Researcher: The target is a bacterial PIN-family toxin from a toxin-antitoxin system, and the binder is a nanobody, with each chain numbered sequentially.

Target: MKIVIDTNIWISYLLGSLLQDIDKKLILKEIKVVVSDEMLKELSEVSGRPKFKNIFTAKRIKELFSLLDSYAIVVLPSEKVDVCRDKKDNFLLEVALEGEADYLITGDEDILVLGSFHNTKIIRPKDFEAMLK

Starting design: QVQLQESGGGSVQAGGSLRLSCVASGSIGIIIIMDWYRQAPGKQRELVAGIDIYGKTYYGDFVKGRFTISRDNAKNTVYLQMDSLKPEDTAVYYCAADVLLKHAELEEYWGHGTQVTVSS

Computed backbone of the complex, before any changes:
């Protein structure tokens, strides 16, 4: 099973609120996560802000980026998507399309309203967590 | 867009108490930190108190245990209980929030402020 996880969901993971078992699923190769360099840059910029040093611990950040470096599939989107008004919403769909993701995990209502995109199902983080039990 | 609305300001005599509230509304996202700042005429804005998403609190040195910040995440509200007020506490008090919006955007929002006046 291949998935795309919205950058905000990774930030929620760092905060300890969502997907706390995802690291086990990646290590055991039960799930493959698809990312782009742009998504990794966004995650790094937010989690690395000095004001939030006590919010996002250096250990937790290093562990996540090591996990993604070891187990994530990095794609470079080749096809433009123009189904959402927001270019950044379309970019998530472009990553999912390029990676041939089975699921796109997001809390963004503008993306969730689509239900699916090509062969990718768009679901909420809590619905995805329920699937893994 | 996040909007912050302060309330609870007013006039009080020295030694009195006030409770400020700040409600966050709109397309909220995830509130990472909420702070109270104050600014007296002719002075720079200064940190009064803050609370992070884990509930950890911090205070400006001048507070000296007189103020207490708290947060109600279900209501997206932060409170500042101000006790043992002094004339030197007279200022406009501002609520500020650091909010994670979609697409990993971190933005800082400010309220319009509420006047606190402490008479001797």
């Amino acid at each position: 099973m291949k998935i795309v996880i919205d950058t905000n969901i990774w930030i929620s993971y760092l905060l300890g609120s969502l997907l706390q078992d995802i690291d086990k699923k990646l290590i055991l190769k039960e799930i493959k996560v698809v990312v782009s360099d742009e998504m990794l840059k966004e995650l790094s910029e937010v989690s690395g802000r000095p004001k939030f040093k006590n919010i996002f611990t250096a250990k937790r950040i290093k562990e996540l980026f090591s996990l993604l470096d070891s187990y994530a599939i990095v794609v470079l989107p080749s096809e433009k998507v123009d189904v959402c008004r927001d270019k950044k919403d379309n970019f998530l769909l472009e990553v999912a399309l390029e990676g041939e993701a089975d699921y796109l995990i997001t809390g963004d209502e503008d993306i969730l309203v689509l239900g699916s995109f090509h062969n990718t199902k768009i679901i909420r983080p809590k619905d995805f967590e329920a699937m893994l039990k | 867009q996040v909007q912050l609305q302060e309330s609870g300001g007013g006039s009080v005599q020295a030694g009195g108490s006030l409770r400020l509230s700040c409600v966050a509304s709109g397309s909220i996202g995830i509130i990472i930190i909420m702070d109270w700042y104050r600014q007296a005429p002719g002075k720079q804005r200064e940190l009064v108190a803050g609370i992070d998403i884990y509930g950890k609190t911090y205070y400006g040195d001048f507070v000296k245990g007189r103020f207490t910040i708290s947060r109600d995440n279900a209501k997206n509200t932060v409170y500042l209980q101000m006790d043992s007020l002094k004339p030197e506490d007279t200022a406009v008090y501002y609520c500020a929030a650091d909010v994670l919006l979609k697409h990993a955007e971190l933005e800082e929002y400010w309220g319009h402020g509420t006047q606190v006046t402490v008479s001797s």

How does the nanobody sit?

Modeller: Every structure and outcome here is computed, with no experiment behind it. CDR1 and CDR2 rest on a hydrophobic patch formed by the target's Leu15, Phe52 and Ile55. CDR3 runs past the target's Asn8 and places binder Lys102 and His103 among its aspartates: Lys102 pairs with Asp86, Asp89, Asp108 and Asp110, and His103 hydrogen-bonds to Asp86 and Asp89. Binder Asp98 and Glu108 form salt bridges with target Lys51, and binder Glu105 with target Lys88.

Researcher: Each round alters the binder's working design, the best so far. Where does p.Tyr54Phe, in CDR2, land relative to the start?

Modeller: On par, as predicted. Tyrosine lies against the target's Leu15 and Ile55 and hydrogen-bonds to the Ile55 backbone. Phenylalanine keeps the packing but lacks the hydroxyl and loses the bond, while binder Ile33 gains contact with that same isoleucine. The bond appears dispensable, and the working design is unchanged.

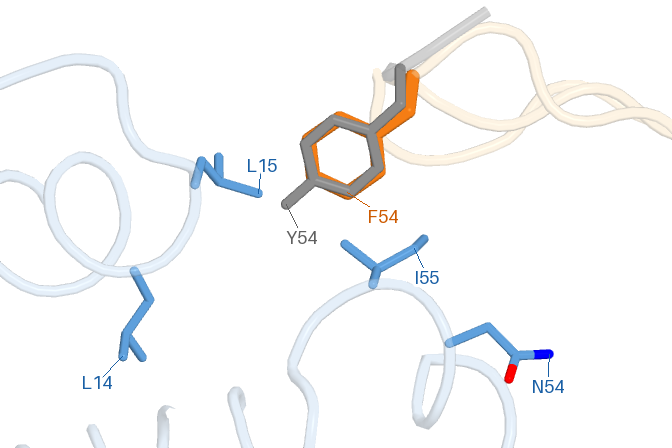
The p.Tyr54Phe site near target Leu15 and Ile55, with the old side chain gray, the new one orange and target residues blue. These views use one predicted model apiece and draw its polar contacts as dashes; a bond that most other predictions lack is treated as absent in the text.

Researcher: Does p.His103Tyr, in CDR3, strengthen binding?

Modeller: No, predicted binding gets far weaker. Histidine fits against the target's Lys88 and Asp89 and hydrogen-bonds to Asp86 and Asp89. With tyrosine, the nanobody has no reliable placement. A longer ring with a single hydroxyl probably cannot reproduce the histidine's bonding geometry. His103 stays.

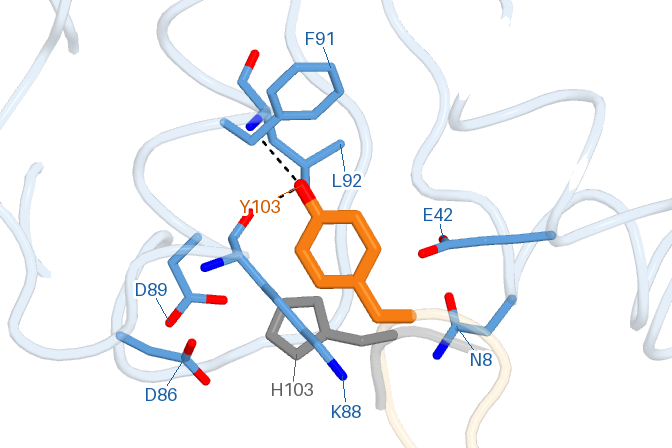
The p.His103Tyr substitution beside target Asp86, Lys88 and Asp89.

Researcher: Is p.Leu101Tyr, also in CDR3, an improvement?

Modeller: No, it is predicted to be a large step backward, so leucine remains. Its contact is a backbone hydrogen bond to target Asn8, which tyrosine could in principle make too, yet the variant's binding mode is uncertain. The contacts don't explain this.

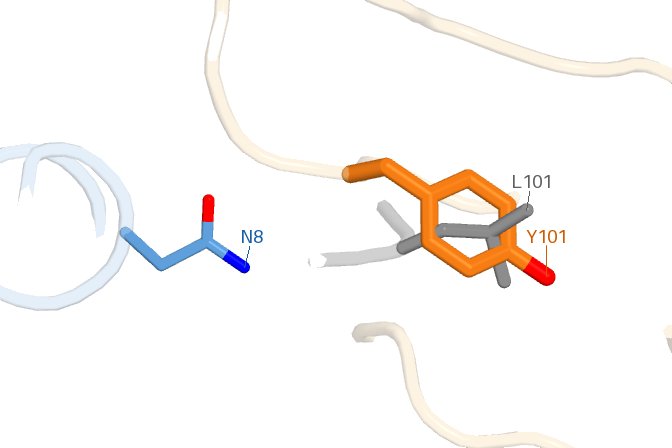
The p.Leu101Tyr variant laid onto the earlier design's pose, near target Asn8.

Researcher: Should the CDR3 pair p.His103Tyr and p.Leu106Phe go forward into affinity maturation?

Modeller: No, together they seem to undermine predicted binding severely. Binder Leu106 normally nestles against the target's Val46, Arg49 and Phe52, but no dependable complex emerges to show where either new ring goes. Since p.His103Tyr is very damaging alone, this says little about phenylalanine at 106.

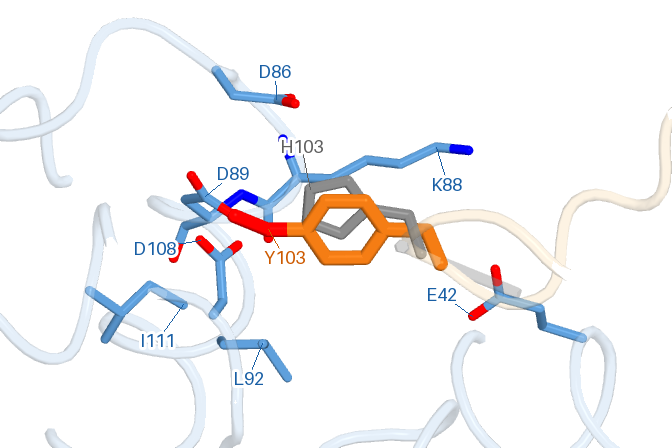
The p.His103Tyr substitution in the double variant, near target Asp86, Lys88 and Asp89.

Researcher: Good or bad for binding: p.Asp52Gly, in CDR2?

Modeller: Very bad, by the prediction. The aspartate leans on target Ile55, and with glycine the docking becomes uncertain. That modest contact hardly accounts for so large a loss. The aspartate may help shape CDR2, which glycine would leave more flexible. We keep Asp52.

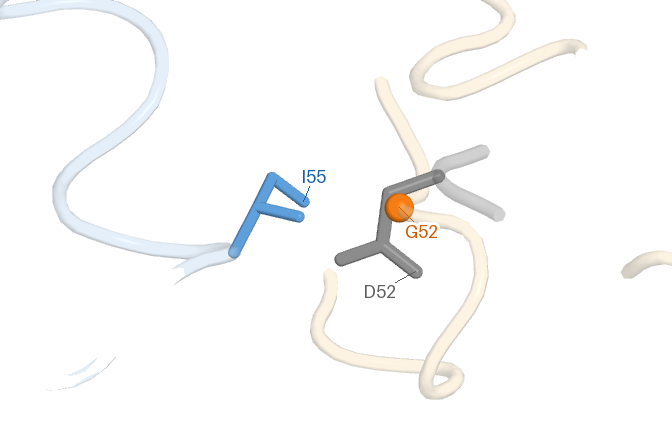
The p.Asp52Gly site next to target Ile55.

Researcher: Does p.Leu106Lys, in CDR3, raise, lower or preserve binding?

Modeller: It lowers predicted binding sharply and is set aside. Leucine's carbon branches meet the target's Val46, Phe52 and Arg49, whereas the lysine variant finds no convincing fit. A positive charge is probably unwelcome on a greasy surface bordered by an arginine.

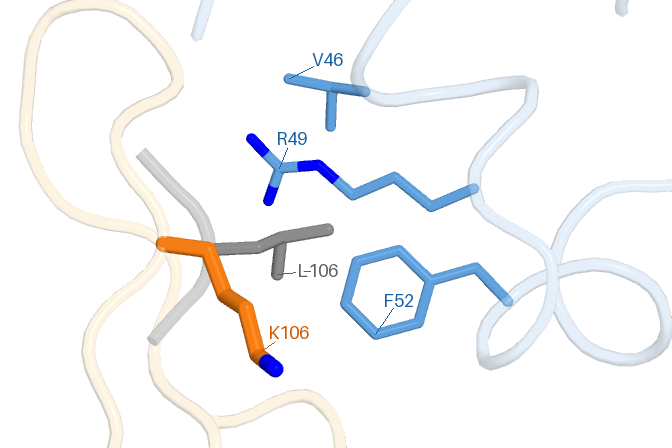
The p.Leu106Lys substitution by target Val46, Arg49 and Phe52.

Researcher: Where does p.Leu101Asp, in CDR3, land against the working design?

Modeller: Far below it in the predictions. As with tyrosine, the complex is too uncertain to tell whether the backbone bond to target Asn8 survives. Both a large aromatic and a small acid do poorly, so leucine may support the loop's own conformation, and it stays.

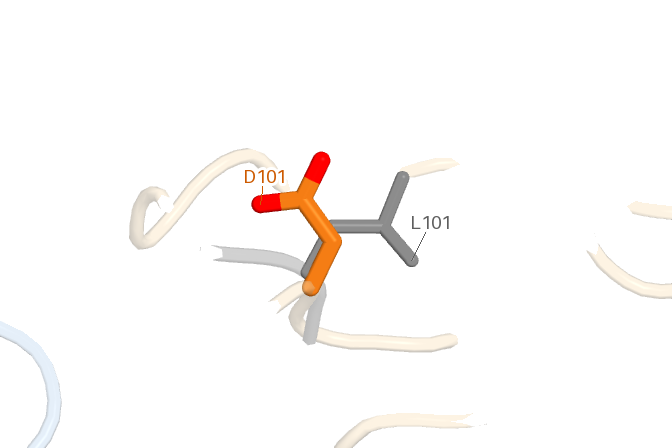
The p.Leu101Asp variant laid onto the earlier design's pose, with no target residue close enough to be drawn.

Researcher: Does p.Leu106Val, in CDR3, strengthen binding?

Modeller: Yes, it strengthens predicted binding. Valine keeps leucine's contacts with the target's Val46 and Phe52 and trades packing on Arg49 for a backbone hydrogen bond to it. Elsewhere, binder Ile33 reaches target Ile55, binder Tyr54 bonds to the backbone of target Leu15, and the backbone of binder His103 bonds to target Asn8. A shorter, still hydrophobic side chain may let the loops settle closer. This becomes the working design.

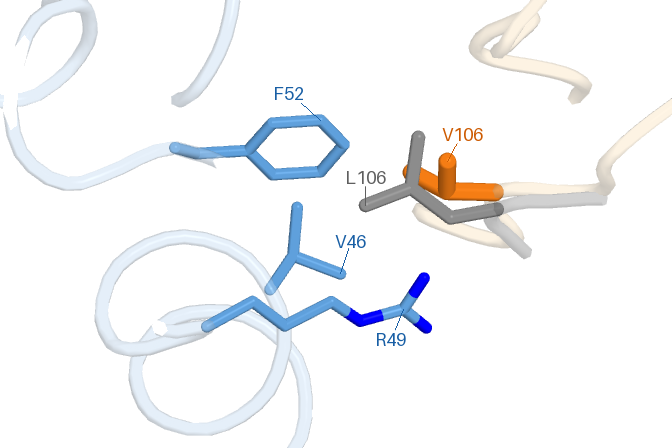
The p.Leu106Val substitution by target Val46, Arg49 and Phe52.

Researcher: Is p.His103Asn, in CDR3, an improvement on that?

Modeller: No, it is a large predicted step backward. In the working design, histidine sits against the target's Lys88 and Asp89, bonding to Asp89 and, through its backbone, to Asn8. Asparagine can donate hydrogen bonds too, but leaves the nanobody's position unresolved. Taken with the tyrosine result, this suggests the site needs histidine's particular shape and polarity, so we retain it.

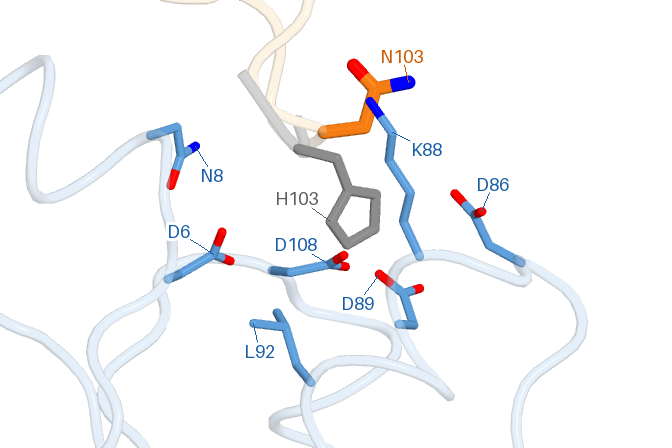
The p.His103Asn substitution among target Asn8, Asp86, Lys88 and Asp89.

Researcher: Should p.Lys102Arg, next to it in CDR3, go forward?

Modeller: No, it seems to undermine predicted binding. Lysine here packs against target Asp108 and forms salt bridges with Asp108 and Asp110. Arginine keeps those bridges and adds one to target Asp89, but loses the packing. Its broad, flat tip may fit the acidic pocket less well than lysine's compact one. An extra salt bridge does not guarantee a gain.

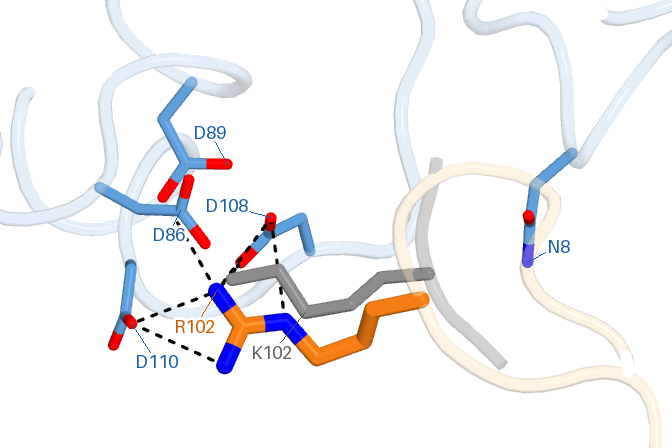
The p.Lys102Arg substitution among target Asp86, Asp89, Asp108 and Asp110.

Researcher: Good or bad for binding: p.Asp35Gly, at the end of CDR1?

Modeller: Very bad in the model. The aspartate forms a salt bridge with target Lys51 in the working design, and glycine makes no lasting contact. Binder Lys102 also loses its packing on target Asp108, and binder Val106 its backbone bond to target Arg49. The charge pair plausibly steadies the wider interface, so Asp35 is kept.

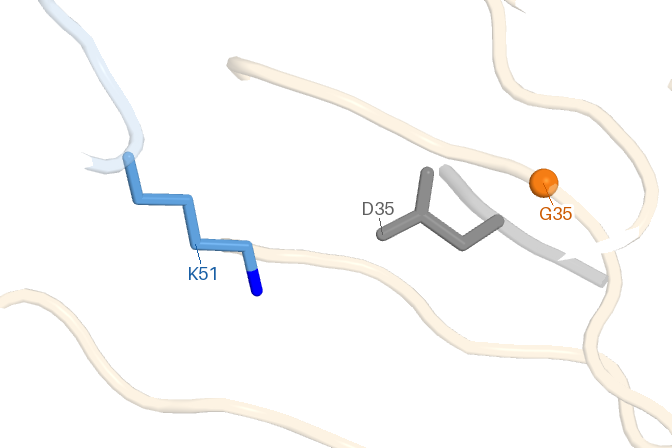
The p.Asp35Gly site facing target Lys51.

Researcher: Does p.Asp98Leu, in CDR3, raise, lower or preserve binding?

Modeller: It greatly lowers predicted binding. The aspartate touches the target's Lys51 and Phe52 and pairs with the lysine's charge. With leucine, no trustworthy arrangement appears. Leucine might suit the phenylalanine, but it cannot balance that charge, which seems the greater need. Asp98 stays.

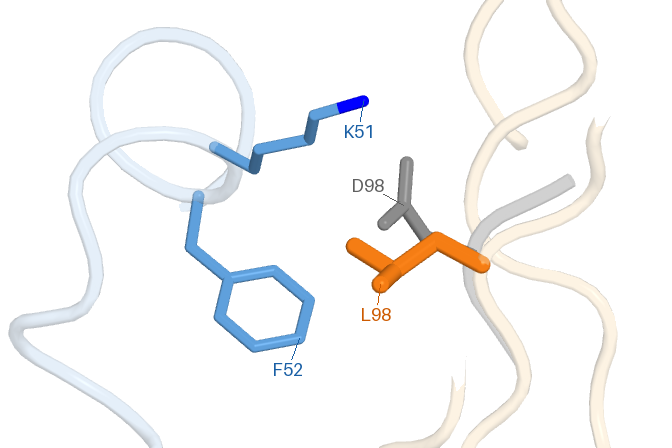
The p.Asp98Leu substitution near target Lys51 and Phe52.

Researcher: Where does p.Asp52Asn, in CDR2, land?

Modeller: Below the working design in predicted binding, so it is dropped. Asparagine rests on target Ile55 just as aspartate does, but binder Tyr54 loses its bond to the backbone of target Leu15. This setback is milder than glycine's. Both the shape and the charge of aspartate may help organize CDR2, though the contacts don't establish that.

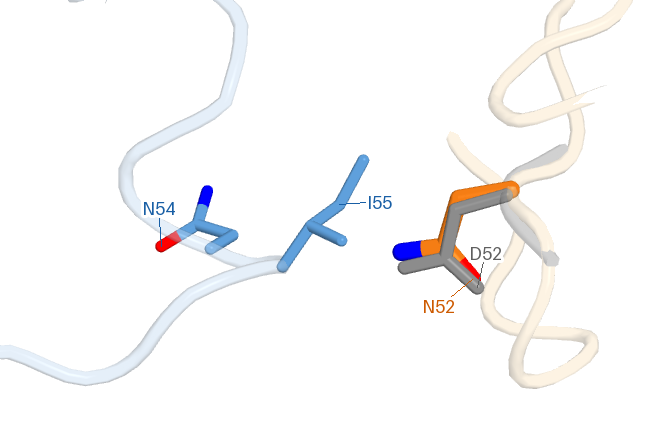
The p.Asp52Asn substitution near target Asn54 and Ile55.

Researcher: Does p.Ile32Phe, in CDR1, strengthen binding?

Modeller: Yes, predicted binding is stronger. Isoleucine reaches the target's Phe52 and Ile55, while phenylalanine also meets Ile11, Leu15, Val46 and Phe56. Binder Ile30 gains contact with target Leu15 too. The hydrogen bonds that binder Tyr54, His103 and Val106 gained with p.Leu106Val disappear, but filling this hydrophobic hollow apparently outweighs them. Phe32 joins the working design.

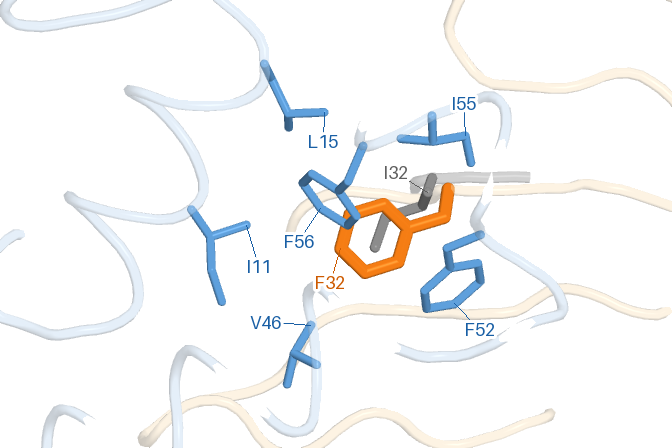
The p.Ile32Phe substitution amid target Ile11, Leu15, Val46, Phe52, Ile55 and Phe56.

Researcher: Is p.Gly29Asp in CDR1, together with p.Lys56Ser in CDR2, an improvement?

Modeller: Yes, a predicted improvement, and both are carried forward. Glycine has no stable contact, whereas aspartate hydrogen-bonds to target Asn8, whose amide suits a carboxylate partner. Binder position 56 stays clear of the target as either lysine or serine. The new bond is a plausible cause, but neither substitution appears alone, so neither can take the credit.

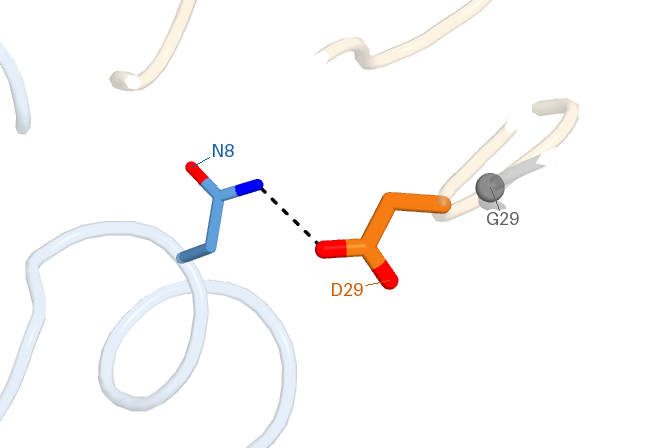
The p.Gly29Asp substitution in the double variant, beside target Asn8.

Researcher: Should p.Tyr54Val, in CDR2, go forward?

Modeller: It is optional, since predicted binding seems unaffected. Tyrosine lies on target Ile55 and bonds to its backbone, while valine only grazes the target's Asn54 and Ile55. Binder Ile53 picks up contact with that isoleucine, perhaps compensating. The working design keeps tyrosine.

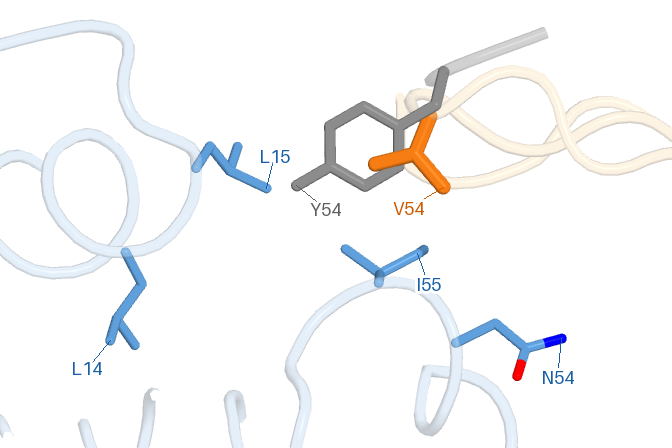
The p.Tyr54Val substitution near target Leu15, Asn54 and Ile55.

Researcher: Good or bad for binding: p.Ile33Pro in CDR1 with p.Val106Ile in CDR3?

Modeller: Very bad, as modelled, and neither is kept. Binder Ile33 touches the target's Lys51, Phe52 and Ile55, but proline retains only Ile55, and binder Asp35 loses its salt bridge to target Lys51. At 106, isoleucine meets the target's Val46, Arg49 and Phe52, as valine does. The lost contacts point toward proline, which constrains the backbone, but the pairing leaves that unproven.

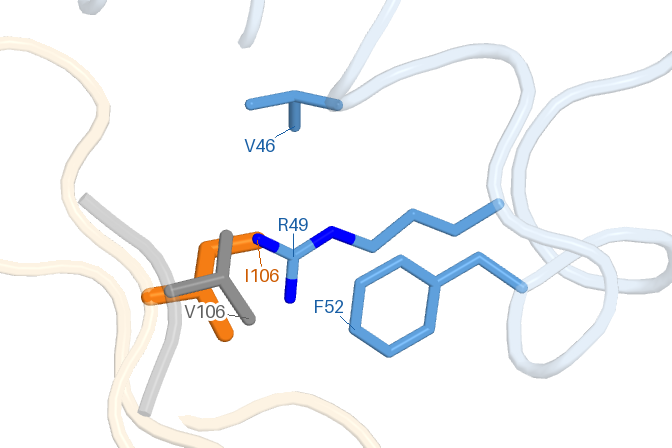
The p.Val106Ile substitution in the double variant, by target Val46, Arg49 and Phe52.

Researcher: Does p.Tyr54Gly, in CDR2, raise, lower or preserve binding?

Modeller: It roughly preserves predicted binding. Glycine gives up both the packing and the hydrogen bond at target Ile55, and binder Ile53 again makes contact there. With phenylalanine, valine and glycine all tolerated, this side chain seems to contribute little that its neighbours cannot replace. The working design is unchanged.

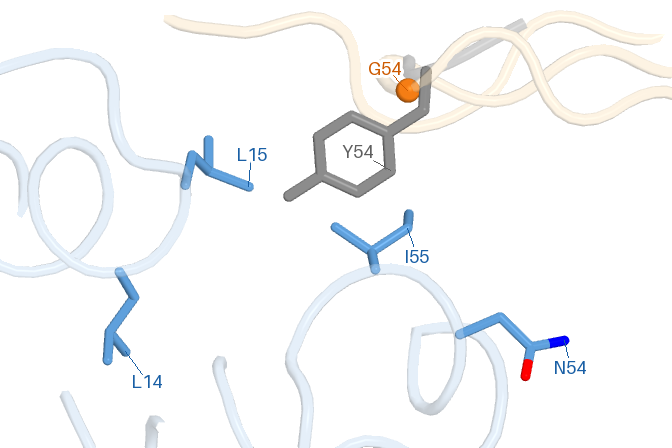
The p.Tyr54Gly site near target Leu15, Asn54 and Ile55.

Researcher: Which design is best overall?

Modeller: The one carrying p.Gly29Asp, p.Ile32Phe, p.Lys56Ser and p.Leu106Val. It is predicted to bind far better than the start, with a confidently modelled interface.

Final design: QVQLQESGGGSVQAGGSLRLSCVASGSIDIIFIMDWYRQAPGKQRELVAGIDIYGSTYYGDFVKGRFTISRDNAKNTVYLQMDSLKPEDTAVYYCAADVLLKHAEVEEYWGHGTQVTVSS

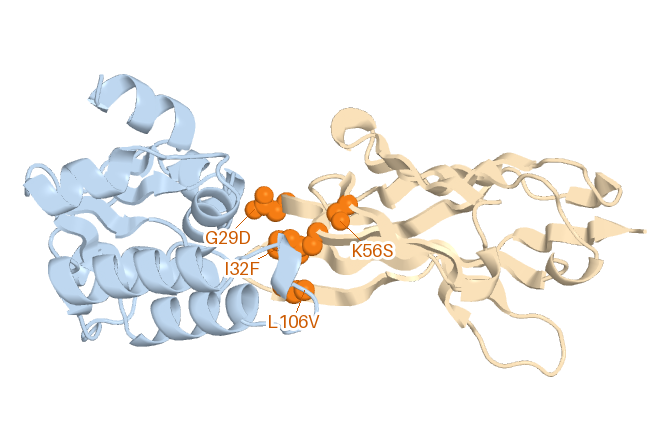
The whole final complex, with the target pale blue, the binder pale orange and side chains that differ from the start as orange spheres.

Researcher: What does this target want from a binder?

Modeller: On its hydrophobic patch, the predictions favor an aromatic ring at binder position 32, reaching in toward target Ile11, Val46, Phe52, Ile55 and Phe56. Beside it, they favor a compact hydrophobic residue at 106, with valine ahead of leucine. At the target's aspartate cluster they favor Lys102 and His103, and around target Lys51 they favor acids, particularly binder Asp35 and Asp98.

They also favor keeping binder Leu101 and Asp52, although the visible contacts do not explain why. Binder Asp29, bonded to target Asn8, and Ser56 are supported only as a pair, while position 54 is permissive.

The changes to avoid, by these predictions, are removing the acids at 35 or 98, putting lysine at 106, combining Pro33 with Ile106, and assuming that similar residues are interchangeable at 52, 102 or 103.